Client: The target is the mini-circle protein from Actinomycetes: MTTHDETVAPRTDPETDLLLGHLRAQRQHVLGIVEGLDEEALRRPVLPSGWSIAGLLNHLAHDDERFWFQAVVAGDPDAIAETEAGDSSAWQVSKEVSGQSVVDRYRAEIGRSDDIIAAALLDDEPRWWPVFFGEWRMNSLREVLLHVITETACHAGHLDAAREIIDGRQWMVLD

My starting design is a 66-residue minibinder: SEPPITLRETEALLDSGDLDRLIERLAAEPRSEGAQFAARRLREELAEGKLTVGIARHLVNTFVVY

Co-folded model of the target and the binder:
């Protein structure tokens, strides 16, 4: 008998590593492109569509990381209750909440998502699915990962444009 | 016809609870399959007496790209 019968060996699933690698790269892009902005810059509406960098970050934290991984994949009762309450828009960061605290929230939600992904298999079905989606459904963690990767990458591009408008900083430009 | 719906307009309609107008504006986006699907789901939830601002927000967040 091995001394490790009660422990699960680390997964060496190349597909999970690849998908998570893409997601992490996009999250690092998001965090990197907003770094160094002061509170005014984080909260400024920069495009005619009216969103701020802080609003977009809060949207990623709440509507992508928390909703898709914690509510949908993991079935977390608190995340589900927040979805069902629908009290406020993530895009509209209240004035009592600093832009930096939104960045910190995004990092925290990422950590929770990573724990969920590490504990699951790509073919696992979501533990909870909102009835308001009707017949539209994602059937696996793999599909949820692809959705969140796509959303995060799209918004990383939006943040690149917003950052350049604010102070000319560009992603991947090195001194 | 009307200009494309914006995030600002969407948030204003959600904040005011004018969900009928939100549905109308989403349905009028002919080049967005996401907006069309969201409008259809909103209509169905409204017809069943189940539609809330929270449900509307999540349908828009999931299917409508700005």
């Amino acid at each position: 008998m091995t001394t490790h019968d009660e422990t699960v060996a680390p997964r060496t699933d190349p597909e999970t590593d690849l998908l998570l690698g893409h997601l992490r790269a996009q999250r690092q892009h998001v965090l990197g492109i907003v770094e160094g902005l002061d509170e005014e810059a984080l909260r400024r509406p920069v495009l005619p569509s009216g969103w701020s960098i802080a609003g977009l970050l809060n949207h990623l934290a709440h509507d992508d990381e928390r909703f898709w991984f914690q509510a949908v994949v993991a079935g977390d009762p608190d995340a589900i209750a927040e979805t069902e309450a629908g009290d406020s828009s993530a895009w509209q960061v209240s004035k009592e909440v600093s832009g930096q605290s939104v960045v910190d929230r995004y990092r925290a939600e990422i950590g929770r998502s990573d724990d969920i992904i590490a504990a699951a298999l790509l073919d696992d079905e979501p533990r909870w699915w909102p009835v308001f989606f009707g017949e539209w459904r994602m059937n696996s963690l793999r599909e949820v990962l692809l959705h969140v990767i796509t959303e995060t990458a799209c918004h990383a591009g939006h943040l690149d444009a917003a950052r350049e408008i604010i102070d000319g900083r560009q992603w991947m430009v090195l001194d | 016809s009307e200009p494309p719906i914006t995030l600002r307009e969407t948030e204003a309609l959600l904040d005011s609870g004018d969900l009928d107008r939100l549905i109308e504006r989403l349905a009028a986006e002919p080049r967005s399959e996401g907006a069309q699907f969201a409008a259809r789901r909103l209509r169905e939830e409204l017809a069943e007496g189940k539609l809330t601002v929270g449900i509307a927000r999540h349908l828009v967040n999931t299917f409508v790209v700005y």

What does the site look like?

Consultant: Every structure and binding effect here is computed, not measured. The target offers an aromatic patch around F132, F133 and W136, met by binder helices 3 and 4. Helix 4 also reaches the target's acidic D63, while helix 1 faces target loops carrying W51, S89, W91 and Q92.

Client: Does R41M compromise binding relative to the start?

Consultant: Yes, it is predicted to. On helix 3, R41 hydrogen-bonds to the backbone of target F132 and rests against F133 and G134. Methionine cannot donate that bond and only grazes all three, which probably explains the loss.

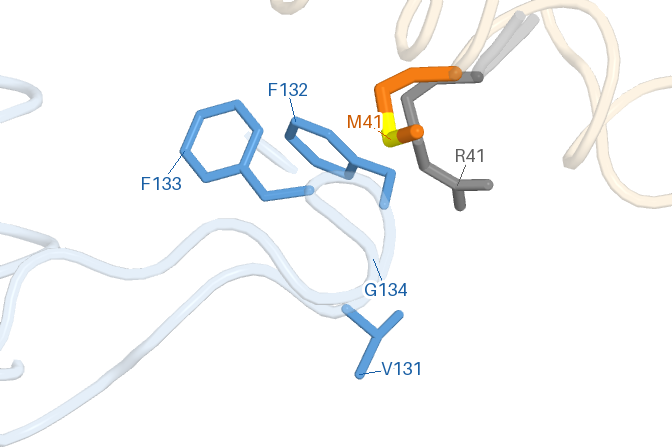
R41M beside target V131 to G134, with the old side chain gray, the new one orange and target residues blue. These views use one predicted model apiece and draw its polar contacts as dashes; the description keeps to bonds found in a majority of the models.

Client: Is binding gained or reduced with L59H?

Consultant: Greatly reduced, in the prediction. L59, on helix 4, lies against target F132 and F133, and the mutant has no reliable pose. Histidine may be too polar for those rings.

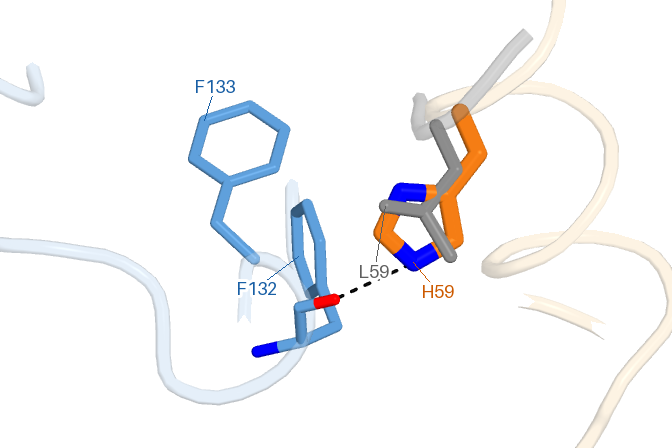
L59H with target F132 and F133.

Client: Could E11Q with E45Y cost the binder some of its grip?

Consultant: No, the predicted grip tightens, and this mutant becomes the running best. On helix 1, Q11 trades glutamate's hydrogen bonds to target S89 and Q92 for contact with S89 and W91. On helix 3, Y45 meets target F132 as glutamate does, but a ring plausibly suits that neighbor better than a charge. Neither swap can be credited alone.

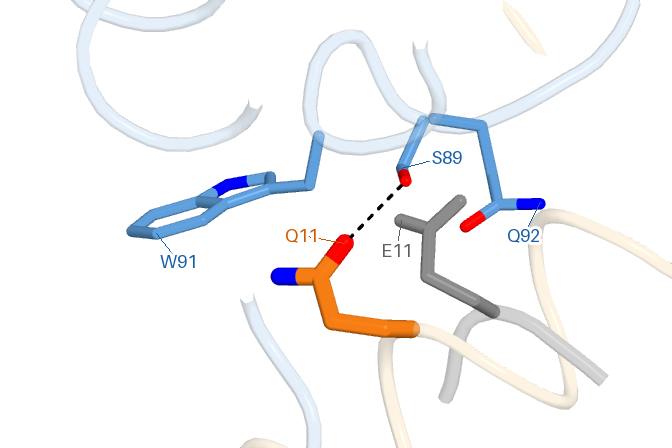
E11Q with target S89, W91 and Q92.

Client: Does combining L7Y, D15K and R41D compromise binding?

Consultant: Yes, severely by prediction, with no dependable pose. In the running best, L7 brushes target W51, D15 hydrogen-bonds to target S89, and R41 bonds to the target backbone at V131 and F132. The two charge reversals could disrupt those bonds, though tyrosine's share is unknown.

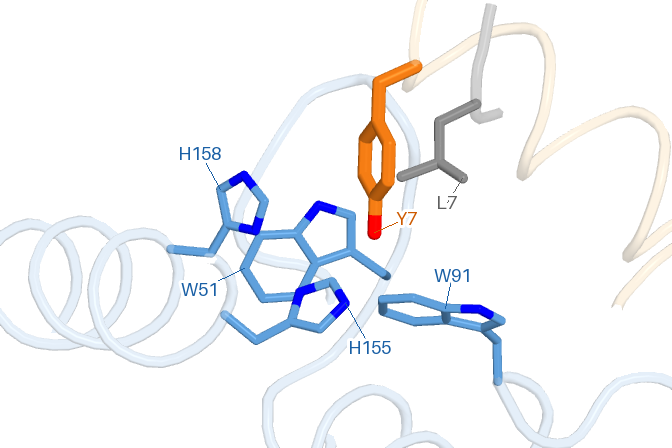
L7Y with target W51, W91, H155 and H158.

Client: Is binding gained or reduced with R41K, H58E and L59I?

Consultant: Predicted binding is sharply reduced, and no pose is trustworthy. On helix 4, H58 nestles among target D63, F67, T83 and F132, so glutamate would bring one acid near another. Lysine may miss arginine's backbone bonds, and isoleucine's branching may fit the aromatic patch poorly. Any of these could contribute.

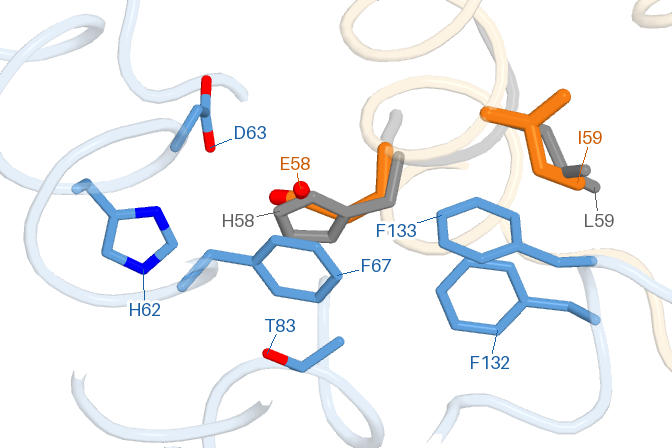
H58E and L59I with target D63, F67, T83, F132 and F133.

Client: Could F63I cost some grip?

Consultant: Yes, the modelled grip loosens greatly. F63, on helix 4, sits against target F133 and W136, and the mutant cannot be placed with confidence. Isoleucine is hydrophobic too, so the ring's size and flat shape seem to matter.

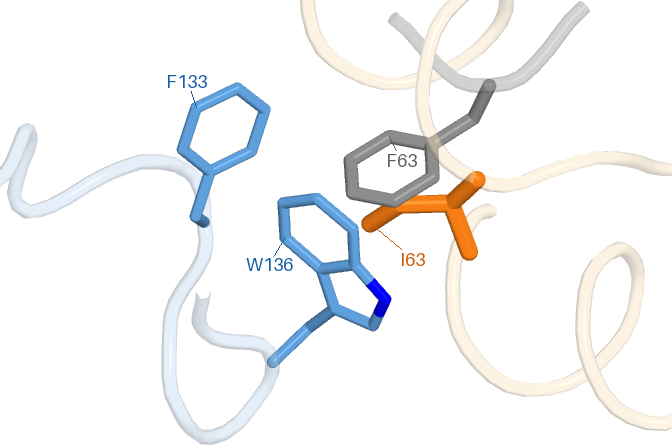
F63I with target F133 and W136.

Client: Do L14M, T52E and L59E compromise binding?

Consultant: Yes, the prediction is far worse, with no settled pose. L14 touches target S89, and T52, in a loop, skims target E84, which might repel a glutamate. L59E would put a charge against target F132 and F133. That is a likely culprit, but the swaps are not separated.

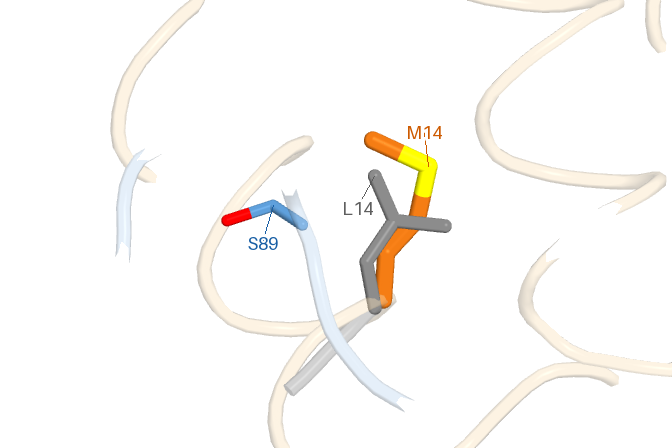
L14M near target S89, with the mutant laid onto the earlier design's pose.

Client: Is binding gained or reduced with R41T?

Consultant: It is predicted to fall steeply, leaving no credible pose. Threonine is probably too short to reach the backbone of target V131 and F132 as arginine does, and it is less favorable in a helix.

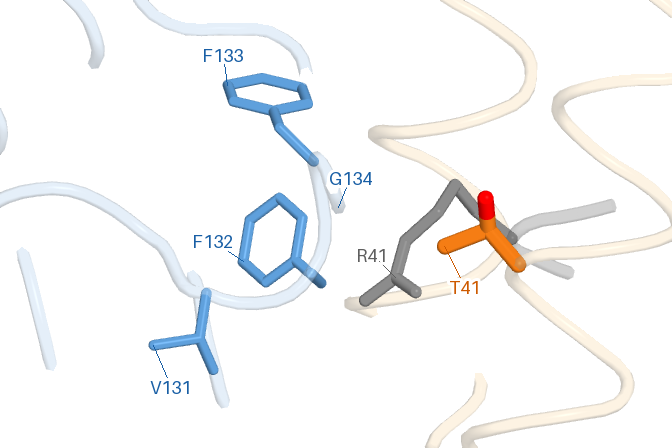
R41T with target V131 to G134.

Client: Could N61D with V65H loosen the grip?

Consultant: Yes, the computed grip is much looser. On helix 4, N61 hydrogen-bonds to target D63, whereas aspartate sets a negative charge beside it. D61 does bond to target S89, and H65 to target E151, where valine has no steady contact. Repulsion and contacts lost elsewhere may outweigh those gains.

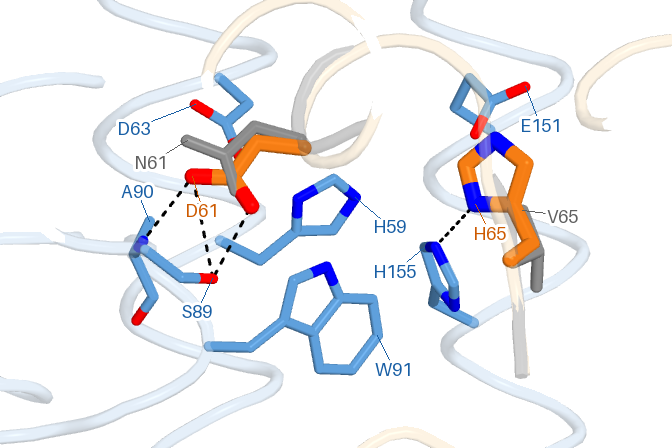
N61D and V65H with target D63, S89 and E151, the old binder laid onto the new pose.

Client: Does D15N with T52N compromise binding?

Consultant: Yes, predicted binding weakens. On helix 1, N15 bonds to target Q92 but lacks aspartate's bonds to S89. Binder position 52 only skims target E84 either way. The lost bonds may matter, though neither swap is isolated.

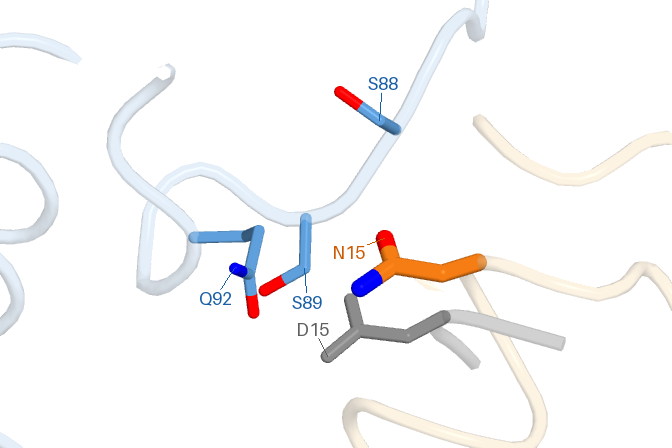
D15N with target S88, S89 and Q92.

Client: Is binding gained or reduced with D15N, I55M and R57E?

Consultant: Reduced, as modelled. On helix 4, R57 forms a salt bridge with target D63, and glutamate likely turns that attraction into repulsion, despite bonding to target S89 and A90. N15 again loses the bonds to target S89, while M55 keeps isoleucine's contact with target F132.

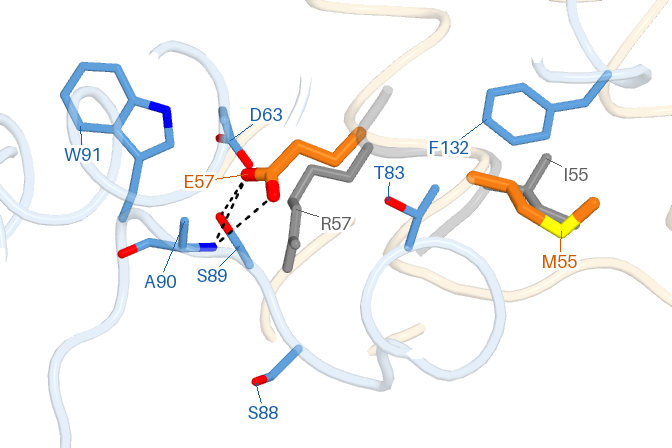
R57E and I55M with target D63, S89, A90 and F132.

Client: Could L7F, D15N and G17A cost some grip?

Consultant: No, the predicted grip tightens greatly, and all three enter the running best. Where leucine only brushes target W51, F7 on helix 1 lies against both W51 and W91. N15 bonds to target Q92 and the S89 backbone, and loop position 17 makes no steady contact either way. Aromatic packing is an appealing explanation, since D15N also appears in two weaker mutants, but the gain belongs to the trio.

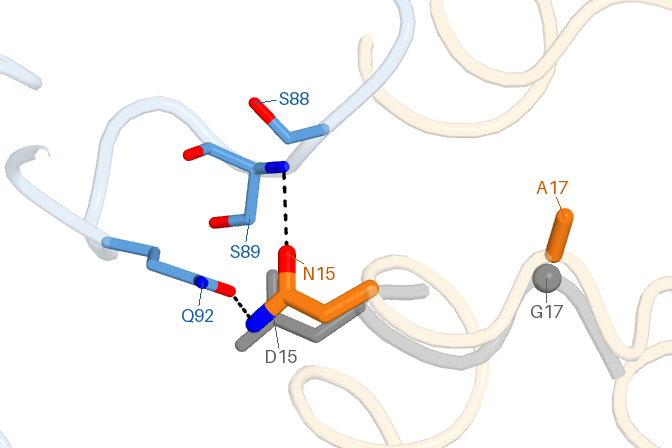
D15N and G17A with target S88, S89 and Q92.

Client: Does N15D with H58K compromise binding relative to that running best?

Consultant: Yes, it is expected to. D15 keeps a bond to target Q92 but loses the one to the S89 backbone. K58 retains target F67 and F132 and adds F133, yet gives up D63 and T83. Histidine's compact ring may fill that niche better, though either swap could be responsible.

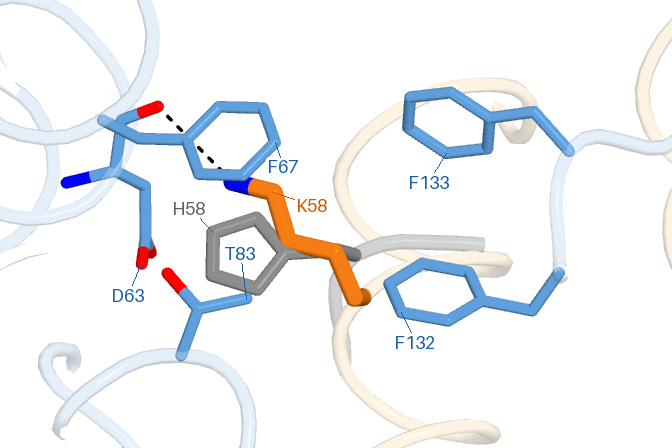
H58K with target D63, F67, T83, F132 and F133.

Client: Is binding gained or reduced with L14F and Y45W?

Consultant: Reduced, by prediction. F14 touches target S89 as leucine does. In the running best, Y45 both rests on target F132 and bonds to its backbone, while tryptophan adds contact with target V131 but drops that bond. Binder N15 also loses its bond to target S89, so extra bulk may be displacing useful polar contacts.

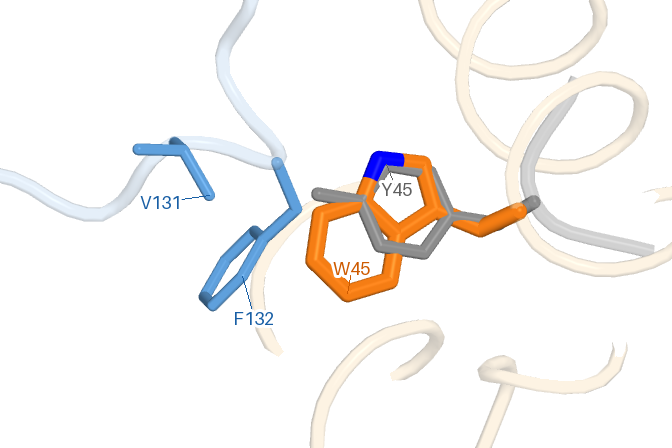
Y45W with target V131 and F132.

Client: Could R57M cost some grip?

Consultant: Yes, the computed grip loosens a great deal. Methionine keeps contact with target S89 but loses the salt bridge to D63, the bond to the S88 backbone and contact with A90. Arginine's charged tip appears to be what counts.

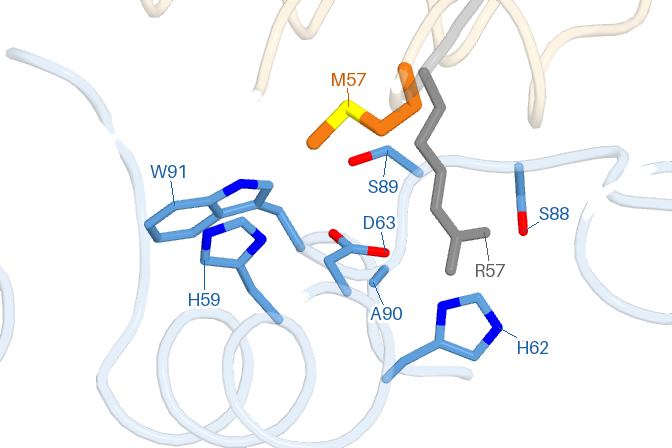
R57M with target D63, S88, S89 and A90.

Client: Does L59D compromise binding?

Consultant: Yes, heavily in the prediction, and no convincing pose emerges. Burying a short acid in leucine's place against target F132 and F133 would be costly. Together with L59H, this suggests the position needs a nonpolar side chain.

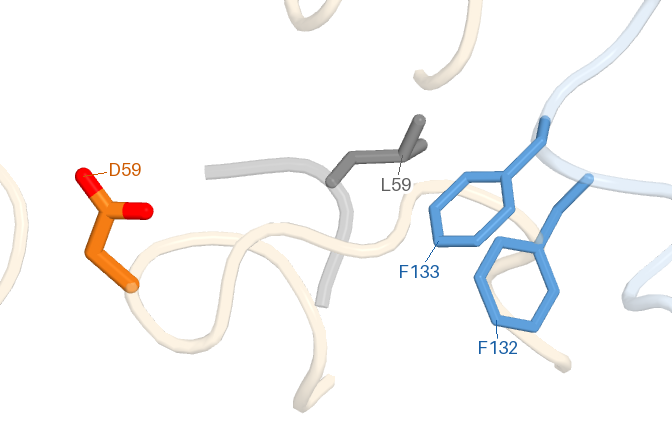
L59D near target F132 and F133, with the mutant laid onto the earlier design's pose.

Client: Is binding gained or reduced with V65P?

Consultant: Gained, as modelled, so the swap is kept. Valine in this terminal loop has no steady target contact, and proline only grazes target E151, which explains little. However, binder Y66 gains a hydrogen bond and packing with target S49. Proline may stiffen the tail and so position its neighbor.

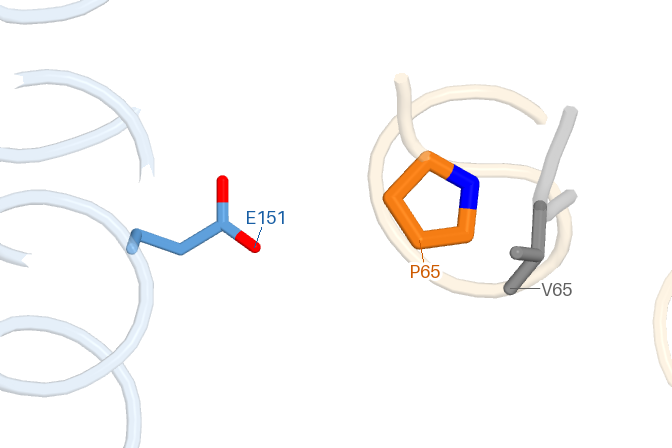
V65P near target E151, with the old binder laid onto the new pose.

Client: Which design is best overall?

Consultant: The one carrying L7F, E11Q, D15N, G17A, E45Y and V65P, which has a confidently modelled interface and is predicted to bind far better than the start: SEPPITFRETQALLNSADLDRLIERLAAEPRSEGAQFAARRLREYLAEGKLTVGIARHLVNTFVPY

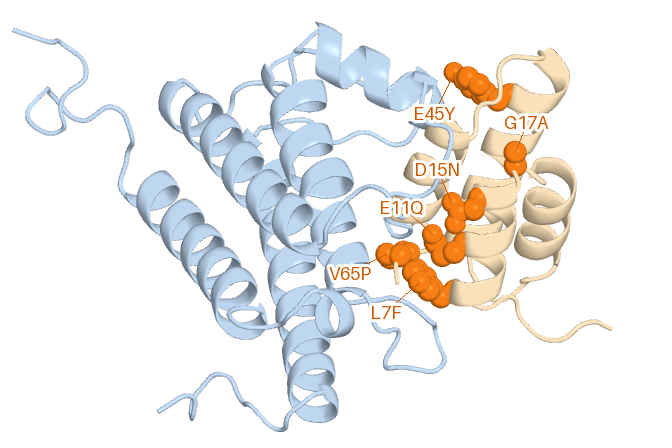
The final complex, with the target pale blue, the binder pale orange and side chains that differ from the start as orange spheres.

Client: So what does this target want from a binder?

Consultant: The predictions favor leucine at binder position 59 and phenylalanine at 63 against the target's aromatic patch, plus two arginines: R41 for the target backbone at V131 and F132, and R57 for target D63. Proline at 65 also helps, perhaps by placing binder Y66.

With less certainty, because those swaps come in groups, they favor binder F7 against target W51 and W91, Y45 against target F132, neutral amides at 11 and 15 along the target's S89 loop, and keeping binder H58 and N61.

They disfavor acids near target D63, polar or charged side chains at binder position 59, and giving up either arginine or the ring at 63.